# Engineering a nanobody against a bacterial RidA family protein

The starting design was a nanobody, a single antibody domain with three binding loops (CDR1 to CDR3), modelled against a bacterial RidA family protein.

Target sequence: MRREKVSSPSPWEHQYAYCRARRVGPMVFVAGTVAVDESGQVVGAGDVAEQARFIFRKIAAALRQCDAELADVVRTRMYLRDISQLDAVGAVHAEVFRDIVPVATGVEVSGLAGEGVDIEIEVDAVVSADPVFG

Starting nanobody: QVQLVESGGGLVQAGGSLRLSCAASGFTFSESVMAWYRQAPGKEREWVAAIDSSDGIARYADSVKGRFTISRDNAKNTVYLQMNSLKPEDTAVYYCNVGLHFSFDSGGVYWGQGTQVTVSA

Predicted structure:
């Protein structure tokens, strides 16, 4: 069974023993992702929809390193600082997943790591390059 | 604003030693996790060693364990890589990097420009 990990350049991965994404056979798991760019700056500060869009771009890049795509996503989990913003996040989710239709969770949390981070998202994907027989 | 400057690279014969330094500025050094990576020609950059933000606990790639030692001097804002028993396969550009704040996301990582290490047979 195919077993891979995708590491990021973060030195914290070695201290706390985690990775960016794991692929096990057809299954791909992408770690919690926030709207922070390569320079450490929050993209879309004060705008949860912009943050969500950036997050899904980062998730798409991580999925590609595992030979997967957003079209393979079967589950999204979204952790929000402010649940009153759920409709704004839902609109972005619709933009990204309209024809993909994963199961989804959106909940409020008491804290997220990072100043100005309003949302964190993780996804599970299942790659089905050859459909299992009908 | 965040700056990392590596030094101490050079040409050395197999079996020799080098000590790399990475001088850091523009962030709270004592709260950061520092690491060394290396990249040989035509290969992907690979992790070498990392040192914890608070305790100075070190981690090493299997290929360098027992030969390399990472350390930090918070008074000088500097991280070191002592490389002993060098082998030709250790030839690479060595980079230090920093993770300023813990997050399971890959954001907020800064790199130095690198220093060349060449180990002759």
């Amino acid at each position: 069974m195919r077993r891979e990990k995708v590491s990021s350049p973060s030195p914290w991965e070695h201290q706390y023993a985690y990775c960016r994404a794991r692929r096990v056979g057809p299954m791909v798991f992408v770690a919690g992702t926030v709207a922070v760019d390569e320079s450490g700056q929050v993209v879309g500060a004060g705008d949860v929809a912009e943050q969500a869009r950036f997050i899904f771009r980062k998730i798409a890049a991580a999925l590609r390193q595992c030979d997967a795509e957003l079209a393979d996503v079967v589950r999204t989990r979204m952790y929000l600082r402010d649940i009153s913003q759920l409709d704004a996040v839902g609109a972005v989710h619709a933009e990204v997943f309209r024809d993909i239709v994963p199961v989804a969770t959106g909940v409020e949390v008491s804290g997220l790591a990072g100043e100005g981070v309003d949302i964190e998202i993780e996804v599970d994907a299942v790659v089905s390059a050859d459909p299992v027989f009908g | 604003q965040v700056q990392l400057v590596e030094s101490g690279g050079g040409l050395v014969q197999a079996g020799g030693s080098l000590r790399l330094s990475c001088a850091a500025s523009g962030f709270t050094f004592s709260e950061s996790v520092m690491a060394w990576y290396r990249q040989a020609p035509g290969k992907e950059r690979e992790w070498v060693a990392a040192i914890d933000s608070s305790d100075g606990i070190a981690r090493y790639a299997d290929s360098v364990k027992g030969r390399f030692t990472i350390s930090r001097d918070n008074a000088k804002n500097t991280v070191y890589l002592q490389m002993n028993s060098l082998k030709p396969e250790d030839t690479a550009v060595y980079y230090c990097n920093v993770g300023l704040h813990f997050s399971f996301d890959s954001g907020g990582v800064y790199w130095g420009q690198g220093t060349q290490v060449t180990v002759s047979a």

Residues are numbered sequentially along each chain, not by an antibody scheme. Every structure and every effect on binding described here came from computation rather than experiment.

The nanobody sat over the target's Pro9 to Tyr18 segment, with its framework residues Tyr37, Trp47 and Trp111 touching target Pro9 and His14. CDR3 supplied most of the contacts, reaching from target Pro11 and Trp12 across to Val34, Ser39 and Lys58. This design served as the first lead, and all mutations were in the nanobody.

## Mutant 1

The first mutant had leucine in place of Asp52, methionine in place of Phe102 and isoleucine in place of Val109. Asp52 had hydrogen-bonded to target Gln15, Phe102 had rested on target Trp12, Tyr16 and Tyr18, and Val109 had lain along target Pro9 to Pro11.

Predicted binding was essentially unchanged, so the starting design remained the current lead. Met102 kept all three aromatic neighbours, suggesting that this position needed no aromatic ring of its own. Leu52 traded the hydrogen bond for contact with target Trp12, while Ile109 lost target Pro11.

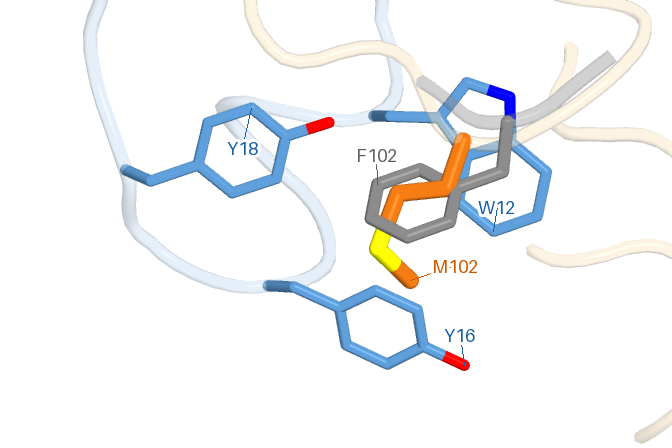
Methionine in place of Phe102 beside target Trp12, Tyr16 and Tyr18, with the old side chain gray, the new one orange and the target blue. Throughout, dashed lines are the polar contacts of just the one model drawn; the discussion ignores those that don't recur across predictions.

## Mutant 2

Next came leucine in place of Glu31, isoleucine in place of Val33 and glutamate in place of Asp105. Glu31 had grazed target Trp12, and Val33 had packed against target Pro11 and Trp12. Asp105 had hydrogen-bonded to the target's Val34 backbone and formed a salt bridge with its Lys58.

The combination was predicted to impair binding severely, and no reliable complex emerged. Positions 33 and 105 each gained a carbon, which a close fit may not have accommodated.

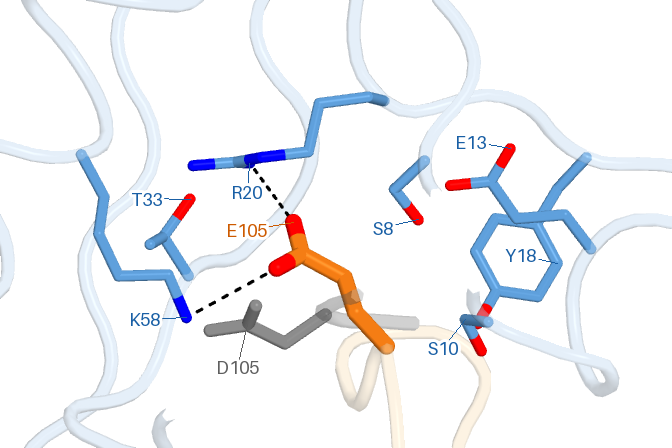
Glutamate in place of Asp105, with target Arg20, Thr33 and Lys58.

## Mutant 3

This mutant carried phenylalanine in place of Leu100 and leucine in place of both Phe104 and Gly107. Phe104 had leaned on target Tyr18. Leu100 had only brushed target Trp12, as Gly107 had target Val36, Asp37 and Lys58.

A large impairment was predicted, with no dependable binding arrangement. Losing an aromatic contact or crowding the glycine site could have disturbed CDR3.

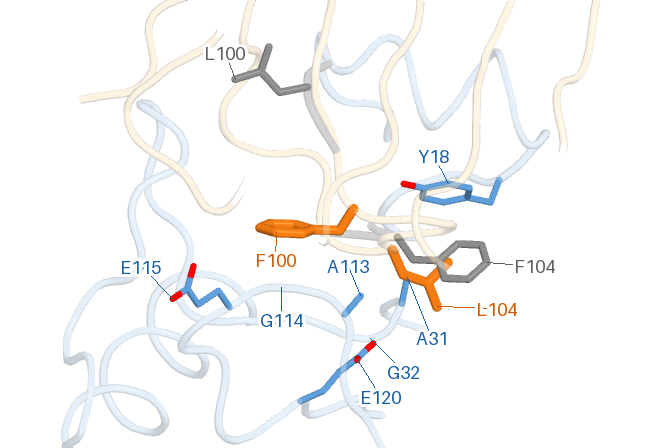
Leucine in place of Phe104 and phenylalanine in place of Leu100, with target Tyr18, Ala113 and Gly114.

## Mutant 4

Aspartate was put in place of Val33, arginine in place of Asn97 and tryptophan in place of Phe102. Val33 and Asn97 had both touched target Pro11, with Asn97 also hydrogen-bonding to the target's Pro9 backbone. Phe102 had occupied the target's aromatic patch.

Modelled binding was greatly impaired, and the nanobody could not be placed with confidence. Burying charges against nonpolar proline was a plausible cost, as was tryptophan's bulk.

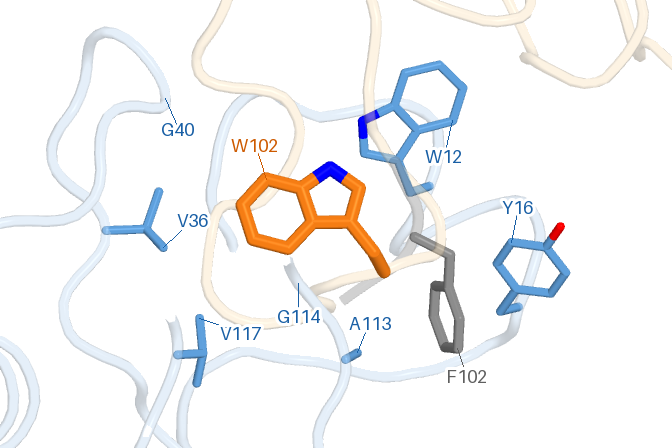
Tryptophan in place of Phe102, with target Trp12, Tyr16 and Val36.

## Mutant 5

The mutations were leucine in place of Ser53, alanine in place of Gly99 and glutamate in place of Ser106. Gly99 had bonded through its backbone to target Trp12. Ser53 had lain at the fringe of target Trp12 and Gln15, and Ser106 at the fringe of target Ser8 and Arg20.

Together they were predicted to improve binding, and this mutant became the current lead. Ala99 kept the backbone bond and added packing against target Pro11. Glu106 formed a salt bridge with target Arg20 and touched target Lys58, whereas Leu53 made no consistent contact. The added methyl group and the charge pair were both plausible contributors.

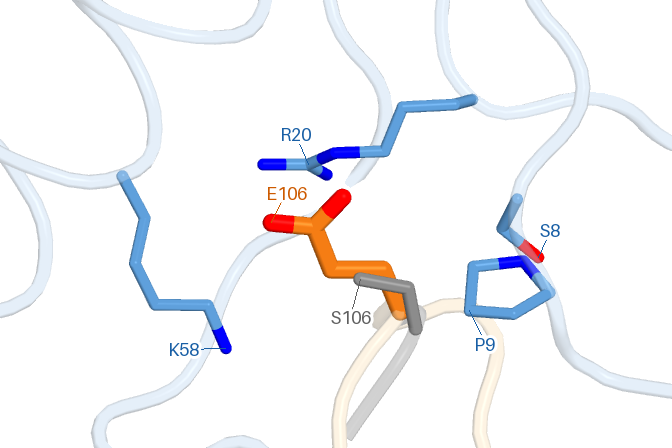
Glutamate in place of Ser106, with target Ser8, Arg20 and Lys58.

## Mutant 6

This mutant had alanine in place of both Val33 and Gly107, asparagine in place of Asp52 and tyrosine in place of Ser103. In the current lead, Val33 touched target Pro11, Trp12 and Gln15, and Ser103 made a backbone hydrogen bond to target Tyr18. Asp52 and Gly107 made only glancing contacts.

The prediction was for improved binding, and all four mutations were carried forward. Tyr103 retained the backbone bond while spreading over target Val34, Val36, Ala113 and Gly114. Ala107 also met target Val36, Asn52 packed against target Gln15, and Ala33 still reached target Pro11 and Trp12. Covering more nonpolar surface probably helped, though no mutation was tested alone.

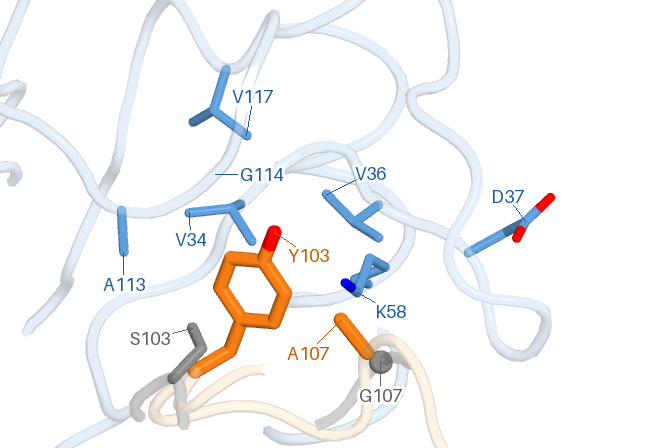
Tyrosine in place of Ser103 and alanine in place of Gly107, with target Val34, Val36, Ala113 and Gly114.

## Mutant 7

Valine went in place of both Ala35 and Asn52, glutamine in place of Ile57 and tyrosine in place of Ala107. The two alanines had touched target Pro11 and Val36 respectively. Asn52 had rested on target Gln15, to which the Ile57 backbone was hydrogen-bonded.

These changes were predicted to impair binding sharply. Yet Val35 kept target Pro11, Val52 and Gln57 both met target Gln15, and Tyr107 touched target Val36, Asp37, Glu38 and Lys58. The contacts did not explain the loss.

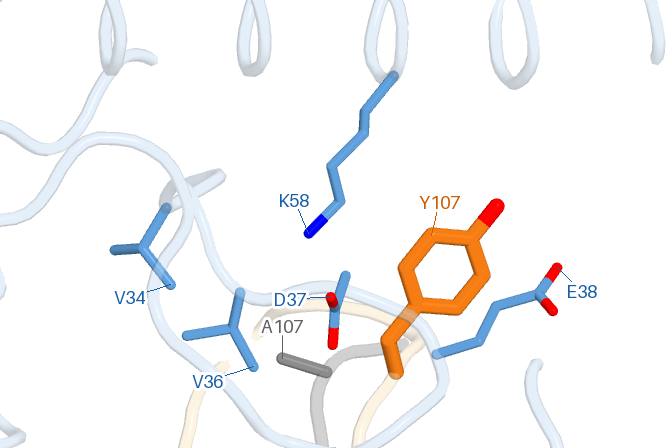
Tyrosine in place of Ala107, with target Val36, Asp37, Glu38 and Lys58.

## Mutant 8

Here leucine stood in place of Met34, threonine in place of Ile57 and phenylalanine in place of Asn97. Met34 had scarcely reached target Pro11. The Ile57 backbone had hydrogen-bonded to target Gln15, and Asn97 to the target's Pro9 backbone.

Computed binding was heavily impaired. Phe97 lay along target Pro9 to Pro11, but its ring could not supply the hydrogen bond. Thr57 lost its bond too, and the nanobody's Tyr37 and Ala50 lost packing against target Pro9 and His14. The larger ring may have pushed the surfaces apart.

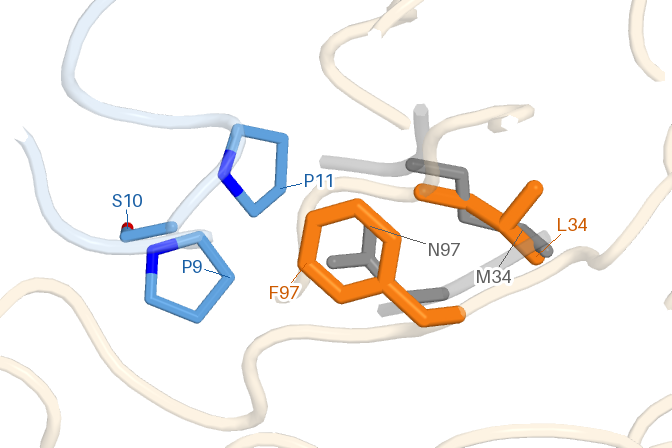
Phenylalanine in place of Asn97 and leucine in place of Met34, with target Pro9, Ser10 and Pro11.

## Mutant 9

The next set was asparagine in place of Ile51, valine in place of Ala99 and aspartate in place of Tyr103. Ile51 had grazed target Gln15, Ala99 had fitted against target Pro11, and Tyr103 had covered the patch around target Val34 and Ala113.

Binding was predicted to be far weaker, and no trustworthy complex formed. Aspartate probably suited the nonpolar patch poorly, and branched valine may have been too large at position 99.

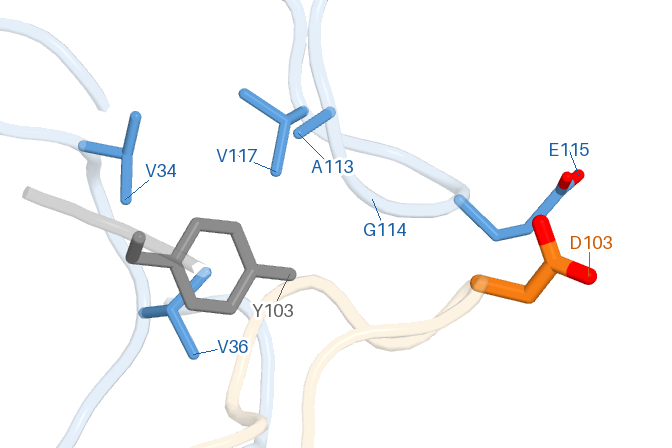
Aspartate in place of Tyr103, laid onto the current lead's pose, with target Val34, Val36 and Ala113.

## Mutant 10

This mutant combined tyrosine in place of Phe102, isoleucine in place of Tyr103 and aspartate in place of Ala107. Phe102 had touched the target's aromatic patch, Tyr103 its nonpolar patch and Tyr18, and Ala107 its Val36.

The result was a predicted impairment of binding. Tyr102 no longer reached target Tyr18, and Ile103 lost both the backbone bond to that residue and contact with target Gly114. Asp107 gained a salt bridge with target Lys58, but also lay against the target's acidic Asp37 and Glu38, which may have offset it.

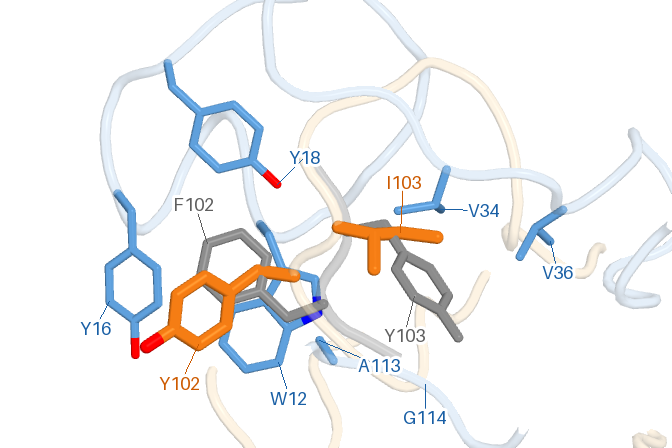
Isoleucine in place of Tyr103 and tyrosine in place of Phe102, with target Trp12, Tyr18, Val34 and Ala113.

## Mutant 11

Tyrosine was introduced in place of Asn97, arginine in place of Tyr103 and glycine in place of Asp105. All three old residues had hydrogen-bonded to the target, at Pro9, Tyr18 and Val34 respectively, and Asp105 had also paired with target Lys58.

The model predicted severely impaired binding and gave no credible placement. Removing two polar side-chain anchors while bringing a charge to the nonpolar patch was probably too disruptive.

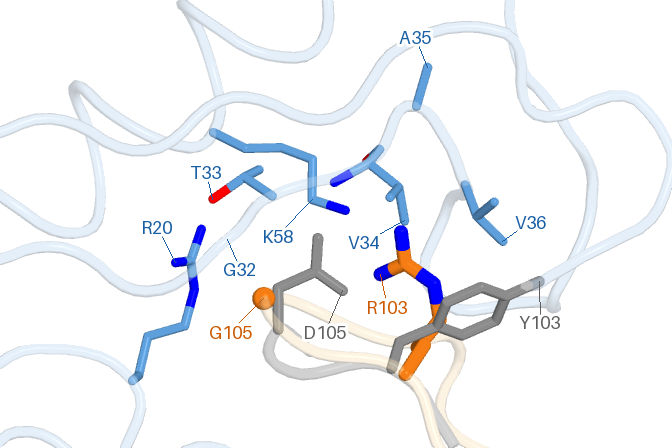
Arginine in place of Tyr103 and glycine in place of Asp105, laid onto the current lead's pose, with target Arg20, Val34 and Lys58.

## Mutant 12

This mutant had arginine in place of Glu31 and glycine in place of both Ile51 and Arg59. Arg59 had packed against target His14, while Glu31 and Ile51 had only skimmed target Trp12 and Gln15 respectively.

Predicted binding was impaired. Gly59 made no lasting contact, and Arg31 and Gly51 stayed peripheral. The nanobody's Leu53 gained packing on target Trp12 and Gln15, but its Asn52 and Ile57 lost their hold on Gln15. Two glycines may have loosened CDR2.

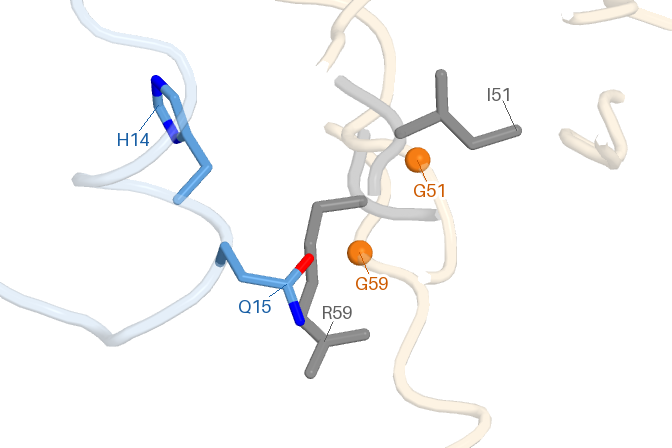
Glycine in place of Arg59 and of Ile51, with target His14 and Gln15.

## Mutant 13

Leucine was used in place of Tyr103, glycine in place of Asp105 and lysine in place of Gly108. Tyr103 had spanned the nonpolar patch, Asp105 had engaged target Val34 and Lys58, and Gly108 had shared a backbone hydrogen bond with target Asp37.

This set was predicted to impair binding. Leu103 kept the bond to target Tyr18 but covered only Ala113 of the patch, and Gly105 made almost no contact. Lys108 touched target Val36 and Gly40 but lost the backbone bond. A new salt bridge from the nanobody's Glu106 to target Lys58 apparently did not compensate.

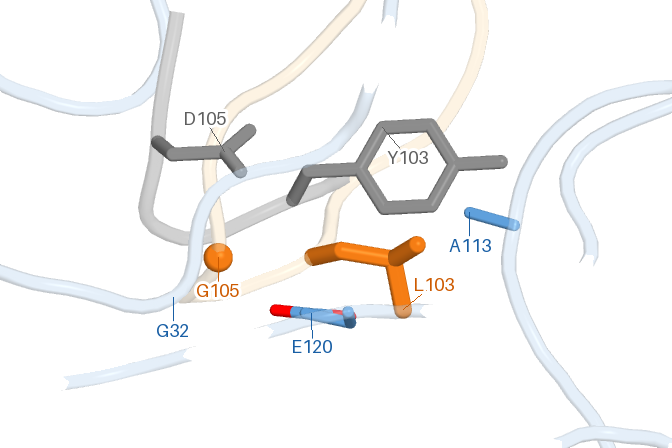
Leucine in place of Tyr103 and glycine in place of Asp105, with the current lead laid onto the mutant's pose beside target Gly32, Ala113 and Glu120.

## Mutant 14

The mutations were glutamate in place of His101, proline in place of Phe102 and serine in place of Glu106. His101 had bonded through its backbone to target Trp12, Phe102 had lain on the aromatic patch, and Glu106 had paired with target Arg20.

Binding was predicted to improve, making this the current lead. Glu101 kept the backbone bond, Pro102 packed against target Trp12 and Tyr16, and the restored Ser106 hydrogen-bonded to target Glu13. The nanobody's Phe104 gained contact with target Tyr16, and its Asp105 a backbone bond to target Gly32. Proline may have stiffened CDR3 in a favorable shape, and the Arg20 salt bridge appeared dispensable.

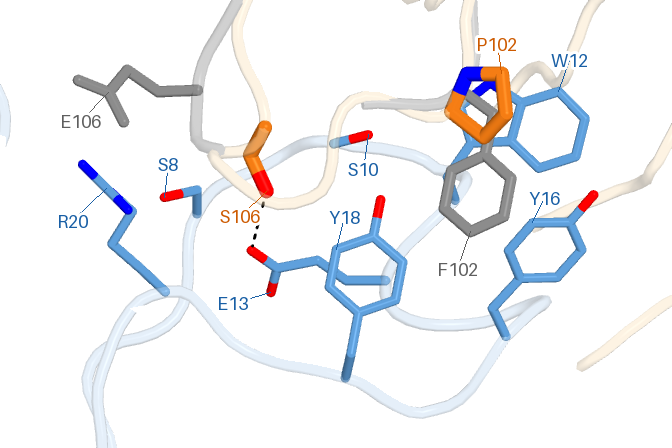
Serine in place of Glu106 and proline in place of Phe102, with target Trp12, Glu13, Tyr16 and Arg20.

## Mutant 15

This mutant carried aspartate in place of Ala33, valine in place of Asp105 and asparagine in place of Ser106. Ala33 had touched target Pro11 and Trp12, Asp105 had bonded to target Gly32, Val34 and Lys58, and Ser106 to target Glu13.

A large impairment of binding was predicted, without a convincing complex. The likely costs were a charge against nonpolar rings and the loss of the Asp105 carboxylate.

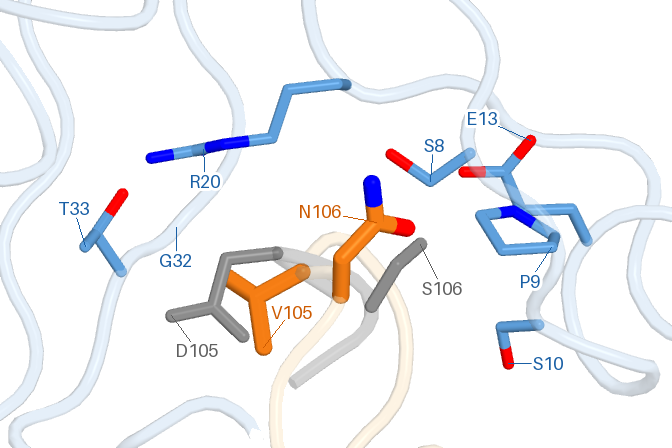
Valine in place of Asp105 and asparagine in place of Ser106, laid onto the current lead's pose, with target Glu13, Arg20 and Gly32.

## What the predictions favor for this target

Mutant 14 was the best design overall, with a confidently modelled interface and much better predicted binding than the start. It carried the new nanobody residues Ala33, Asn52, Leu53, Ala99, Glu101, Pro102, Tyr103 and Ala107.

Final nanobody: QVQLVESGGGLVQAGGSLRLSCAASGFTFSESAMAWYRQAPGKEREWVAAINLSDGIARYADSVKGRFTISRDNAKNTVYLQMNSLKPEDTAVYYCNVALEPYFDSAGVYWGQGTQVTVSA

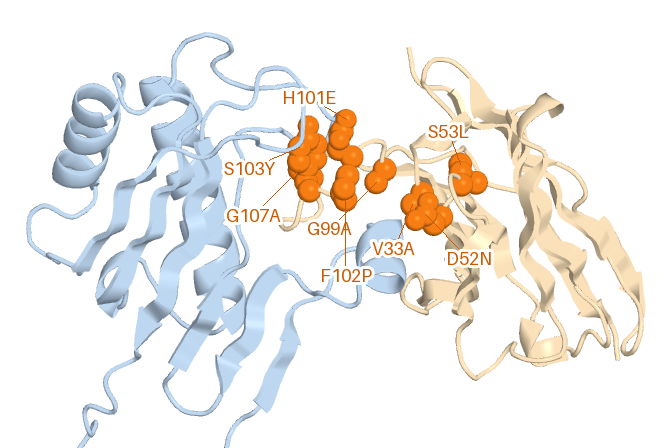
The final complex, with the target pale blue, the nanobody pale orange and side chains that differ from the start as orange spheres.

Because mutations came in groups, the preferences at single positions remained inferences. Around target Pro9, Pro11 and Trp12, the predictions favored compact, uncharged nanobody residues: alanine at 33, 35 and 99, and Asn97 for its hydrogen bond to the target backbone. The target's aromatic patch was well served by the nanobody's Pro102 and Phe104. Its nonpolar patch of Val34, Val36, Ala113 and Gly114 favored a broad tyrosine at nanobody position 103, with a small alanine at 107. The nanobody's Asp105 supplied a short acidic link to the target's Val34 backbone and Lys58, and every mutant that replaced it fared worse.

The predictions argued against charges at nanobody positions 33 and 103, bulky side chains at 97 and 107, and glycines at 51 and 59. They favored covering the target's nonpolar surface while keeping the hydrogen bonds around it intact.